The target is an AB hydrolase-1 domain-containing protein from asterids, possibly a single domain of it: MENIQHKYVEVRGLKLHVAEIETGPAVVFLHGFPEIWYSWRHQMIALSTAGFRAIAPDYRGYGLSEMPPEPEKTTFRDLIDDLLAILDSFGIPKVFSKFTA

The starting antibody Fv, numbered sequentially along its heavy (H:) and light (L:) chains, is: VH: DVQLQESGPSLVKPSQTLSLTCSVTGDSINSVFWSWIRKFPGNRLEYMGYVSDSGGTFYNPSLKSRISITRDTSKNQYYLDLNSVTTEDTATYYCANDFFDYWGQGTLVTVSA VL: DIVLTQSPATLSVTPGNSVSLSCRASQSINTVLHWYQQKSHESPRLLIKYASERESGIPSRFSGSGSGTDFTLSINSVETEDFGMYFCQQVLKMPYTFGGGTKLEIK

Folding the sequences together gives this model.
Amino acid sequence: MENIQHKYVEVRGLKLHVAEIETGPAVVFLHGFPEIWYSWRHQMIALSTAGFRAIAPDYRGYGLSEMPPEPEKTTFRDLIDDLLAILDSFGIPKVFSKFTA
Amino acid sequence: DVQLQESGPSLVKPSQTLSLTCSVTGDSINSVFWSWIRKFPGNRLEYMGYVSDSGGTFYNPSLKSRISITRDTSKNQYYLDLNSVTTEDTATYYCANDFFDYWGQGTLVTVSA
Amino acid sequence: DIVLTQSPATLSVTPGNSVSLSCRASQSINTVLHWYQQKSHESPRLLIKYASERESGIPSRFSGSGSGTDFTLSINSVETEDFGMYFCQQVLKMPYTFGGGTKLEIK
């Protein structure tokens, strides 16, 4: 876990936490519910040793990410728009993604 | 290393506002959220809320509108105001960083007539 | 709010013996749970993060396990400096919550 960096990105009015390791072609890990970035820790490390940049955000209201003002009104579109804004902030036009659900 | 230290009055009268300061020194390049936690007599811990480096806040609903957490970025200081206190607010108050690996030493505040 | 229930409330142990402390969550929190030690007149000390990851500088006799709703802090061969309060905390989502604590005391 020592090489995993923790960054915060201002996204659509919220401070969202992103765990990141290494550089190179980006792979984005999307946590399920009730999870946070930490669910991906082993996969992130494994992927980084293969020369990929691993990125795992926490969704709004989870983990180290800021709680939105009305969390009960969060929609799936909010999560998608947050993700797109995160990718833009990191300058990533192409990603490989990995999910849990 | 990061050091946190709480300061403020140790005695507050009922109905007044409890005001505390958390002073942060040292290198805290990764911390963005600063939290207040209190420990009641009998060892019950309560998370009170946070303020971010951008001024965003979260307040525990149990404190309703009585709580305010603010900051002064020029001084690396974070402030807790708790309004309309009662004897039930007697506790040791702590500040901590977002990862909870750094805590202040705590300050006991007694609410008594 | 996510309620954390710690048991037992008090645990008496002779130094050199091993103990296990329980923390149970009212709903699944996956592994998003921290353990703390707090001695008299001190601030909480982070021991274990994310259920099983030992914080830097914490002796290897401390270990954590569990996921979902049931979590355990284990202390192998308890030493005299280990006596005090132990708390669990969920950090999955706000408001963060703490367990009621387990007091570890000398038998």
């Amino acid at each position: 876990m020592e090489n995993i960096q923790h960054k915060y990105v201002e996204v659509r009015g919220l401070k969202l936490h992103v765990a990141e390791i290494e550089t190179g072609p980006a792979v984005v890990f999307l946590h399920g519910f009730p999870e946070i970035w930490y669910s991906w820790r082993h996969q992130m490390i494994a992927l980084s040793t293969a020369g990929f940049r691993a990125i795992a955000p926490d969704y709004r209201g989870y983990g180290l990410s800021e709680m939105p003002p009305e969390p009960e009104k969060t929609t799936f579109r909010d999560l998608i728009d947050d993700l797109l804004a995160i990718l833009d902030s990191f300058g990533i036009p192409k990603v490989f993604s990995k999910f849990t659900a | 290393d990061v050091q946190l230290q709480e300061s403020g009055p140790s005695l507050v009268k009922p109905s007044q506002t409890l005001s505390l300061t958390c002073s942060v020194t040292g290198d805290s390049i990764n911390s963005v959220f600063w939290s207040w936690i209190r420990k009641f007599p009998g060892n019950r811990l309560e998370y009170m809320g946070y303020v971010s480096d951008s001024g965003g806040t979260f307040y525990n609903p149990s404190l309703k509108s009585r709580i305010s957490i603010t900051r002064d970025t020029s001084k690396n200081q974070y402030y807790l105001d708790l309004n309309s206190v009662t004897t039930e607010d007697t506790a040791t108050y702590y500040c901590a960083n977002d990862f909870f690996d750094y805590w202040g030493q705590g300050t006991l505040v007694t609410v008594s007539a | 709010d996510i309620v954390l229930t710690q048991s037992p409330a008090t645990l008496s142990v002779t130094p050199g013996n091993s103990v296990s402390l329980s923390c149970r969550a009212s709903q699944s929190i996956n592994t998003v749970l921290h353990w703390y030690q707090q001695k008299s007149h001190e601030s909480p000390r982070l021991l274990i993060k994310y259920a099983s990851e030992r914080e830097s500088g914490i002796p290897s006799r401390f270990s954590g396990s569990g996921s979902g709703t049931d979590f355990t802090l284990s202390i192998n061969s308890v030493e005299t400096e280990d006596f005090g309060m132990y708390f669990c905390q969920q950090v999955l989502k706000m408001p963060y919550t703490f367990g009621g604590g387990t007091k570890l005391e000398i038998k």

All structures and binding effects here come from calculation, and none from experiment.

Problem: What does H:Y50H+L:M94Q, in CDR-H2 and CDR-L3, do to the starting design?

Solution: Predicted affinity rises, and this mutant becomes the incumbent, the design that further swaps build on and are compared with. H:Tyr50 lies against target Glu66 and hydrogen-bonds to the Met67 backbone, whereas histidine finds no steady partner. L:Gln94 keeps methionine's contact with target Met67, and its amide adds a hydrogen bond to the Ser65 backbone. Elsewhere, L:Tyr50 now meets target Trp37, and L:Lys93 meets target Tyr62. This comparison alone cannot divide the credit between the swaps.

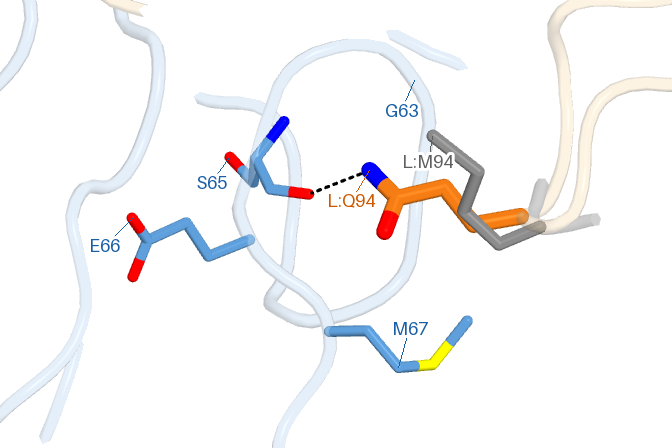
L:M94Q is shown near target Ser65, Glu66 and Met67, with the old side chain gray, the new one orange and target residues blue. Throughout, dashed lines are the polar contacts of just the one model drawn; the description keeps to bonds found in a majority of the models.

Problem: How does H:F33W+L:V32K, in CDR-H1 and CDR-L1, compare with the incumbent?

Solution: It ranks far lower. In the incumbent, H:Phe33 rests on target Leu64 and L:Val32 on target Ile36, both hydrophobic pairings. The mutant has no reliable bound arrangement. A larger ring may crowd the first site, or a charge may suit the second poorly, but the two effects cannot be separated.

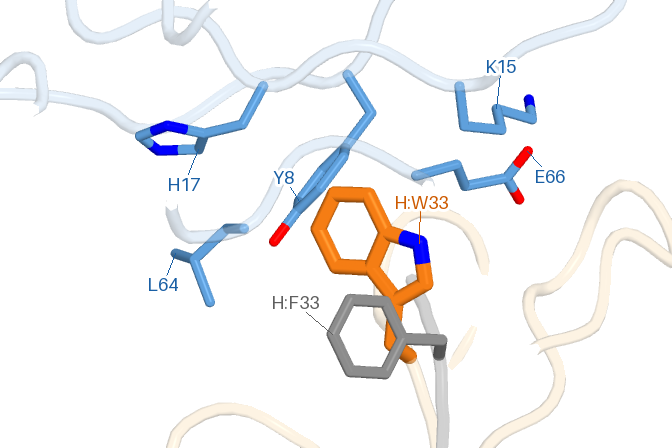
H:F33W is laid onto the incumbent's pose near target Tyr8, Lys15, Leu64 and Glu66.

Problem: Is L:L92H, in CDR-L3, expected to help or hurt?

Solution: It is expected to hurt greatly. L:Leu92 nestles against target Pro34, Glu35 and Tyr62, while its backbone hydrogen-bonds to that of Gly63. With histidine, the calculation cannot place the antibody with confidence. A flat, polar ring probably fits this patch less well than branched, nonpolar leucine.

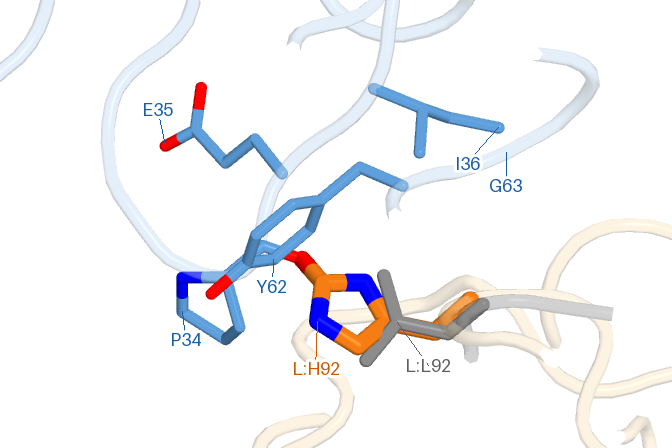
L:L92H appears with target Pro34, Glu35, Tyr62 and Gly63.

Problem: What follows from H:D53A+L:V32M, in CDR-H2 and CDR-L1?

Solution: Predicted affinity falls sharply, and the modelled complex becomes uncertain. Alanine cannot form the salt bridge that joins H:Asp53 to target Lys15. Methionine keeps L:Val32's hydrophobic character but brings a longer chain to the site beside target Ile36. Either swap, or both, could be responsible.

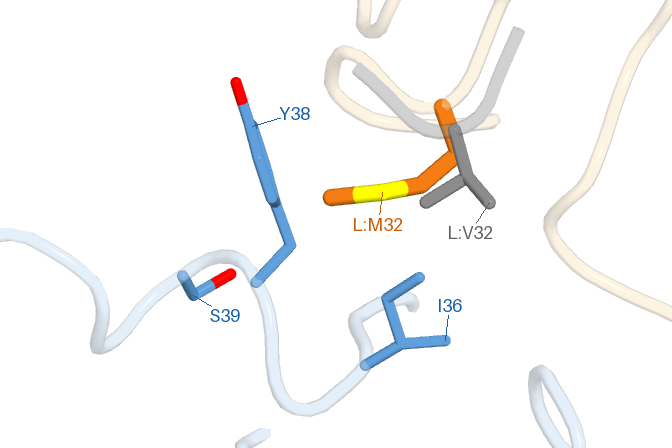
L:V32M is drawn beside target Ile36, Tyr38 and Ser39.

Problem: Where does H:D98F, an aromatic ring for an acid in CDR-H3, rank?

Solution: It ranks lower. H:Asp98 hydrogen-bonds to target Tyr8, while phenylalanine leans on target His6 and Leu64 instead. L:Tyr50 also loses touch with target Trp37. The added packing apparently fails to repay the loss of a well-placed hydrogen-bond acceptor.

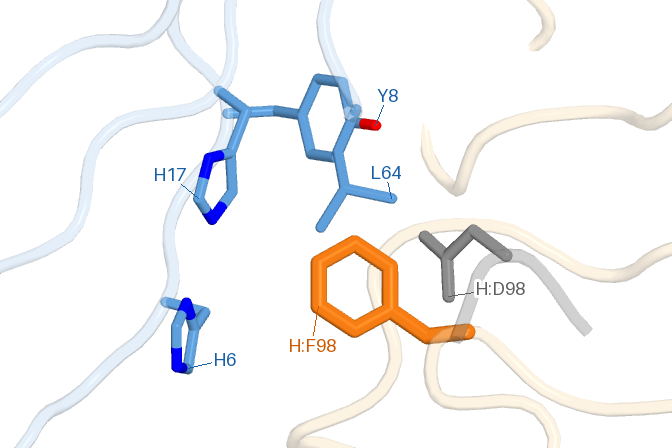
H:D98F is shown among target His6, Tyr8, His17 and Leu64.

Problem: What happens when L:Y96F removes a hydroxyl from CDR-L3?

Solution: Predicted affinity is about unchanged, so the incumbent stays. L:Tyr96 hydrogen-bonds to the backbone of target Gly63, which phenylalanine only grazes. The contact between L:Tyr50 and target Trp37 also disappears. Neither interaction seems to contribute much here; a hydrogen bond can be worth little when water serves its partners equally well.

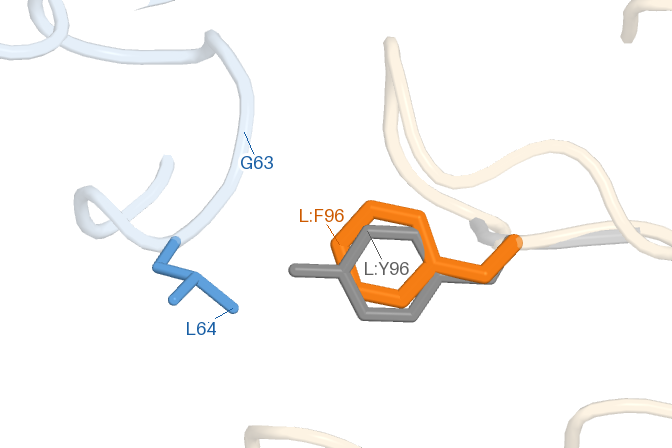
L:Y96F appears next to target Gly63 and Leu64.

Problem: How does the calculation treat L:L92Q, in CDR-L3?

Solution: The swap is strongly disfavored, and no dependable pose emerges. Glutamine is near leucine in size but offers a polar amide to the patch formed by target Pro34, Glu35 and Tyr62. Together with the histidine result, this suggests that nonpolar packing matters, perhaps also by positioning the backbone for its bond to target Gly63.

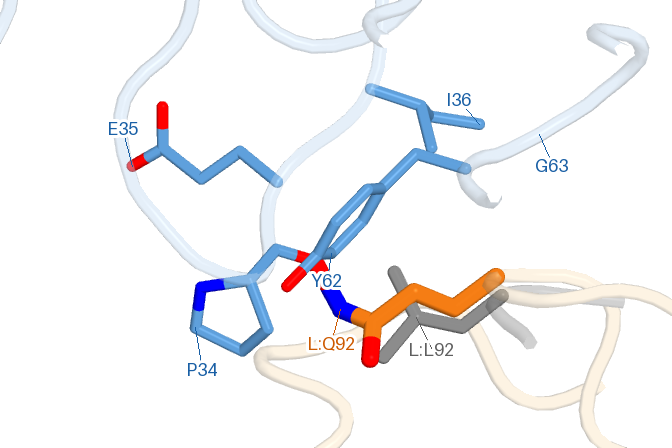
Target Pro34, Glu35, Tyr62 and Gly63 are drawn around L:L92Q.

Problem: What is the effect of L:T31P+L:E53G, in CDR-L1 and CDR-L2?

Solution: Predicted affinity is much lower, with no trustworthy geometry to inspect. L:Thr31 only brushes target Tyr38, but L:Glu53 hydrogen-bonds to that residue and touches target Met1. Glycine removes the side chain involved, while proline restricts the backbone and may distort its loop. Their separate costs are unknown.

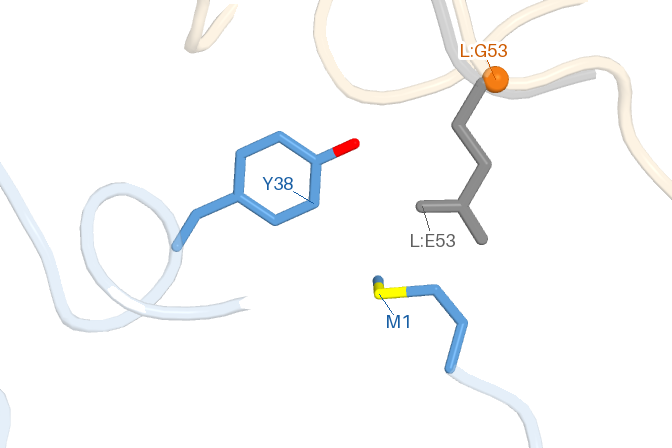
L:E53G is shown with target Met1 and Tyr38.

Problem: How does H:H50Y, a return to the starting residue in CDR-H2, fare?

Solution: It ranks higher and becomes the incumbent. Tyrosine again reaches target Glu66 and hydrogen-bonds to the Met67 backbone, which histidine is probably too short to do. H:Ser54 gains a hydrogen bond to target Glu10, while L:Lys93 leaves target Tyr62 and L:Gln94 loses its bond to target Ser65.

Only L:M94Q now differs from the start, so that swap is favored by the calculation on its own. With the Ser65 bond gone, its direct contacts do not explain why.

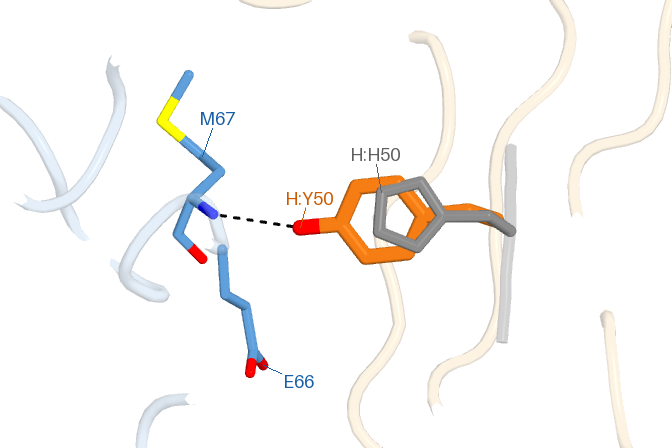
H:H50Y is drawn beside target Glu66 and Met67.

Problem: Which way does predicted affinity move with L:Y50V, in CDR-L2?

Solution: It falls steeply. The ring of L:Tyr50 spans target Ile36, Trp37 and Tyr38, and the mutant yields no convincing complex. Valine is hydrophobic, but probably too small to cover so broad a surface.

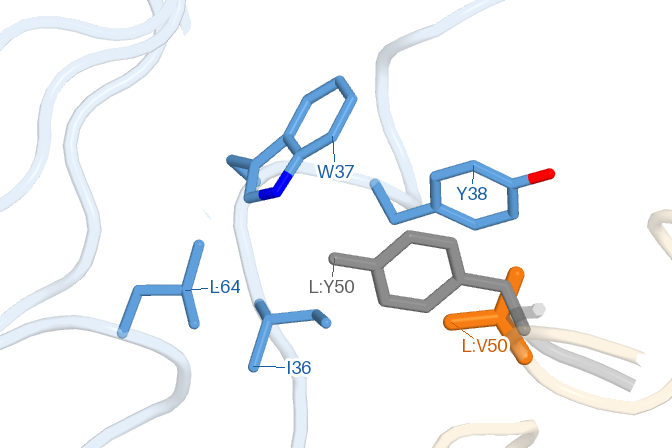
L:Y50V appears with target Ile36, Trp37, Tyr38 and Leu64.

Problem: What does the calculation make of H:F99W+L:Y50S, in CDR-H3 and CDR-L2?

Solution: The pair is heavily disfavored, and its binding mode is unresolved. H:Phe99 sits against target His6 and Leu64, where tryptophan would need more room. Serine removes the ring covering target Ile36, Trp37 and Tyr38. Given the valine result, L:Y50S could account for the drop, so the tryptophan cannot be judged separately.

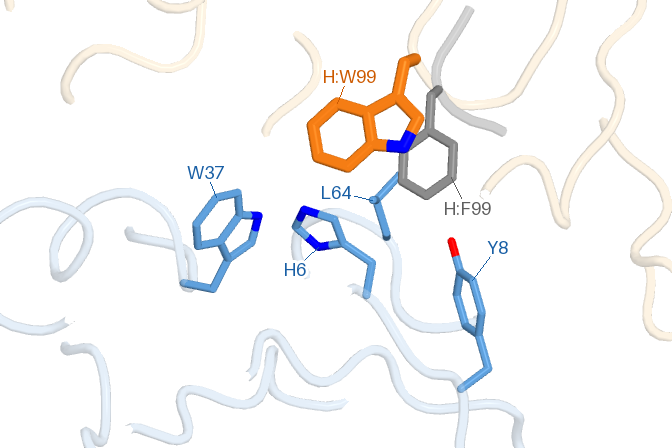
H:F99W is shown among target His6, Tyr8, Trp37 and Leu64.

Problem: How does L:V32Y, in CDR-L1, rank against the incumbent?

Solution: It ranks much lower. L:Val32 makes a compact hydrophobic contact with target Ile36, whereas the tyrosine mutant cannot be positioned reliably. Limited space is a plausible reason. It also fits the lysine and methionine mutants, although each of those carries a second swap.

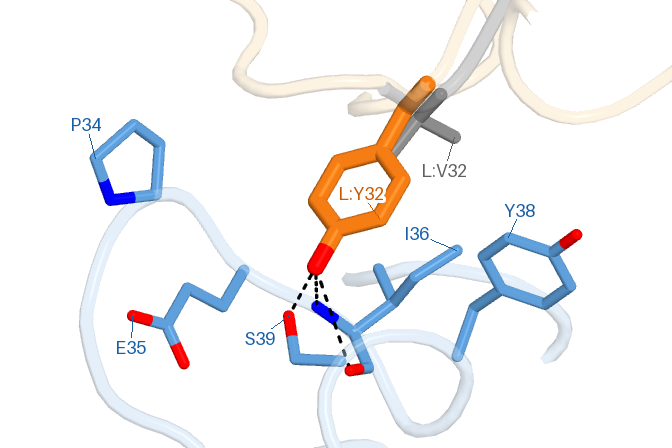
L:V32Y is drawn near target Pro34, Glu35, Ile36 and Tyr38.

Problem: What should we expect of H:Y50E+L:V91I, in CDR-H2 and CDR-L3?

Solution: The pair is expected to hurt badly, and the pose is left in doubt. Glutamate gives up tyrosine's fit against target Glu66 and Met67 and may be repelled by the former's negative charge. L:Val91 makes only glancing contact with target Gly63, but isoleucine's extra bulk could still contribute.

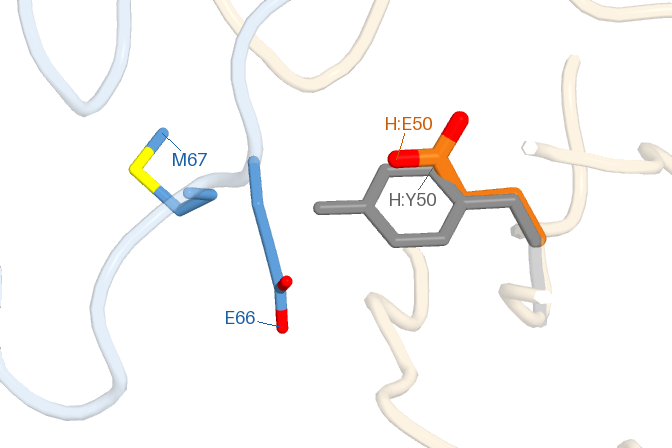
H:Y50E is overlaid on the incumbent's pose beside target Glu66 and Met67.

Problem: What comes of H:D53Y, in CDR-H2?

Solution: Predicted affinity is far lower, and no credible complex is found. Tyrosine cannot replace the salt bridge from H:Asp53 to target Lys15. Its size may matter too, but loss of the negative charge is the feature it shares with the earlier alanine mutant.

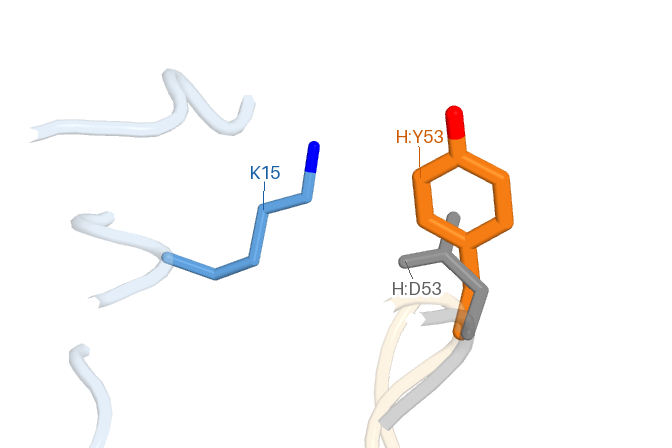
H:D53Y appears with target Lys15.

Problem: Does the calculation favor or disfavor L:Y50M, in CDR-L2?

Solution: It strongly disfavors the swap. Methionine retains tyrosine's contacts with target Ile36 and Tyr38 but misses Trp37, and H:Ser54 loses its bond to target Glu10. Since L:Y96F sheds the Trp37 contact without apparent cost, that loss is an unlikely explanation by itself. More probably, a flexible chain covers this surface less well than a broad, rigid ring.

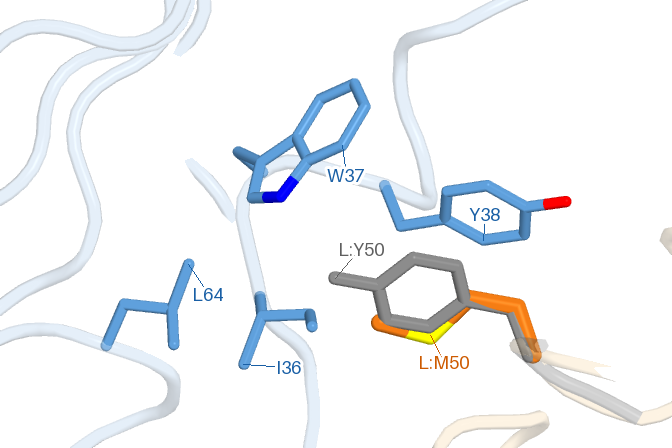
Target Ile36, Trp37, Tyr38 and Leu64 are shown around L:Y50M.

Problem: How does predicted affinity respond to L:L92D, in CDR-L3?

Solution: It falls a long way, and the antibody's placement becomes uncertain. Aspartate puts a short, charged side chain where leucine meets target Pro34, Glu35 and Tyr62. Repulsion from Glu35 may add to the cost, but lost nonpolar packing better fits histidine, glutamine and aspartate together.

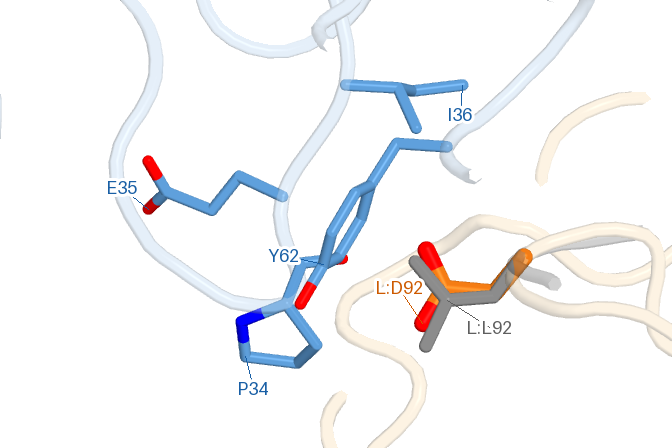
L:L92D is drawn with target Pro34, Glu35, Ile36 and Tyr62.

Problem: Where does L:V91T, a hydroxyl for a methyl in CDR-L3, place the design?

Solution: The mutant ranks lower. Valine and threonine both just skim target Gly63, so the contacts offer no explanation. The added polarity may affect the loop's own packing.

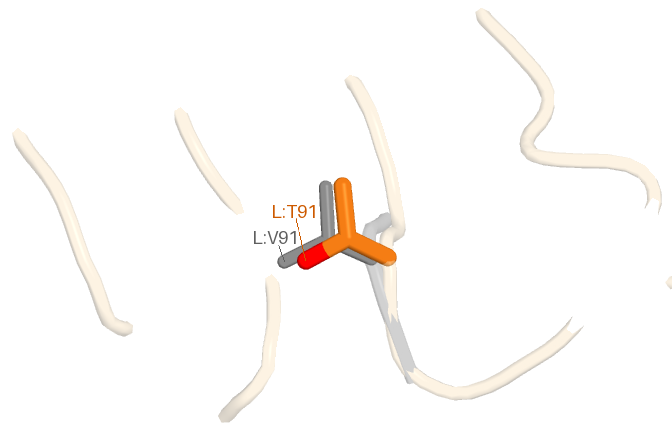
L:V91T is shown with no target residue near enough to draw.

Problem: What does L:Y96K, a lysine for a tyrosine in CDR-L3, do?

Solution: Predicted affinity rises, and the mutant becomes the incumbent. Lysine keeps tyrosine's hydrogen bond to the backbone of target Gly63, while L:Tyr50 loses its contact with target Trp37. The contacts alone do not account for the gain. Tyrosine and phenylalanine rank alike, so positive charge may be the difference, either strengthening the bond or complementing a site that includes target Glu35 and Glu66. No new salt bridge appears, however.

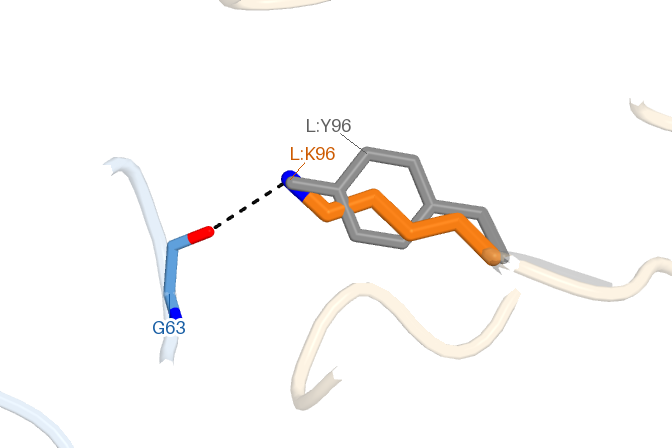
L:Y96K appears beside target Gly63.

The best design overall carries L:M94Q+L:Y96K, ranks far higher than the start and has a confidently predicted interface: VH: DVQLQESGPSLVKPSQTLSLTCSVTGDSINSVFWSWIRKFPGNRLEYMGYVSDSGGTFYNPSLKSRISITRDTSKNQYYLDLNSVTTEDTATYYCANDFFDYWGQGTLVTVSA VL: DIVLTQSPATLSVTPGNSVSLSCRASQSINTVLHWYQQKSHESPRLLIKYASERESGIPSRFSGSGSGTDFTLSINSVETEDFGMYFCQQVLKQPKTFGGGTKLEIK

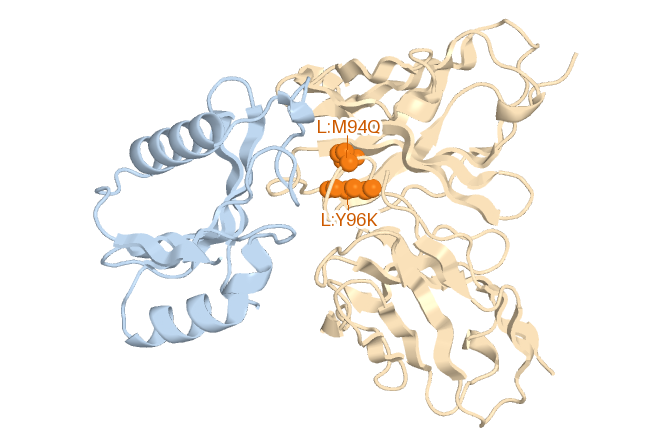
The whole final complex has the target in pale blue, the antibody in pale orange and the side chains of L:M94Q+L:Y96K as orange spheres.

Against this target, the predictions favor closely fitted hydrophobic contacts from the light chain. Single swaps make the clearest case for nonpolar L:Leu92 against target Pro34, Glu35 and Tyr62, small L:Val32 against target Ile36, and aromatic L:Tyr50 across target Ile36 and Tyr38. Within CDR-L3, they also favor glutamine at L:94 beside target Met67, lysine at L:96 by the target Gly63 backbone, and valine over threonine at L:91.

On the heavy chain, they favor acidic H:Asp53 for target Lys15, the acceptor H:Asp98 for target Tyr8, and H:Tyr50 to reach target Glu66 and the Met67 backbone. H:Phe33, H:Phe99 and L:Glu53 are reasonable to keep, though the evidence comes only from paired swaps. H:Val32, H:Ser54 and H:Phe58 also meet the target but remain untested.

The calculations argue against polar residues at L:92, bulk at L:32, removing the ring at L:50, and giving up the aspartate at either H:53 or H:98.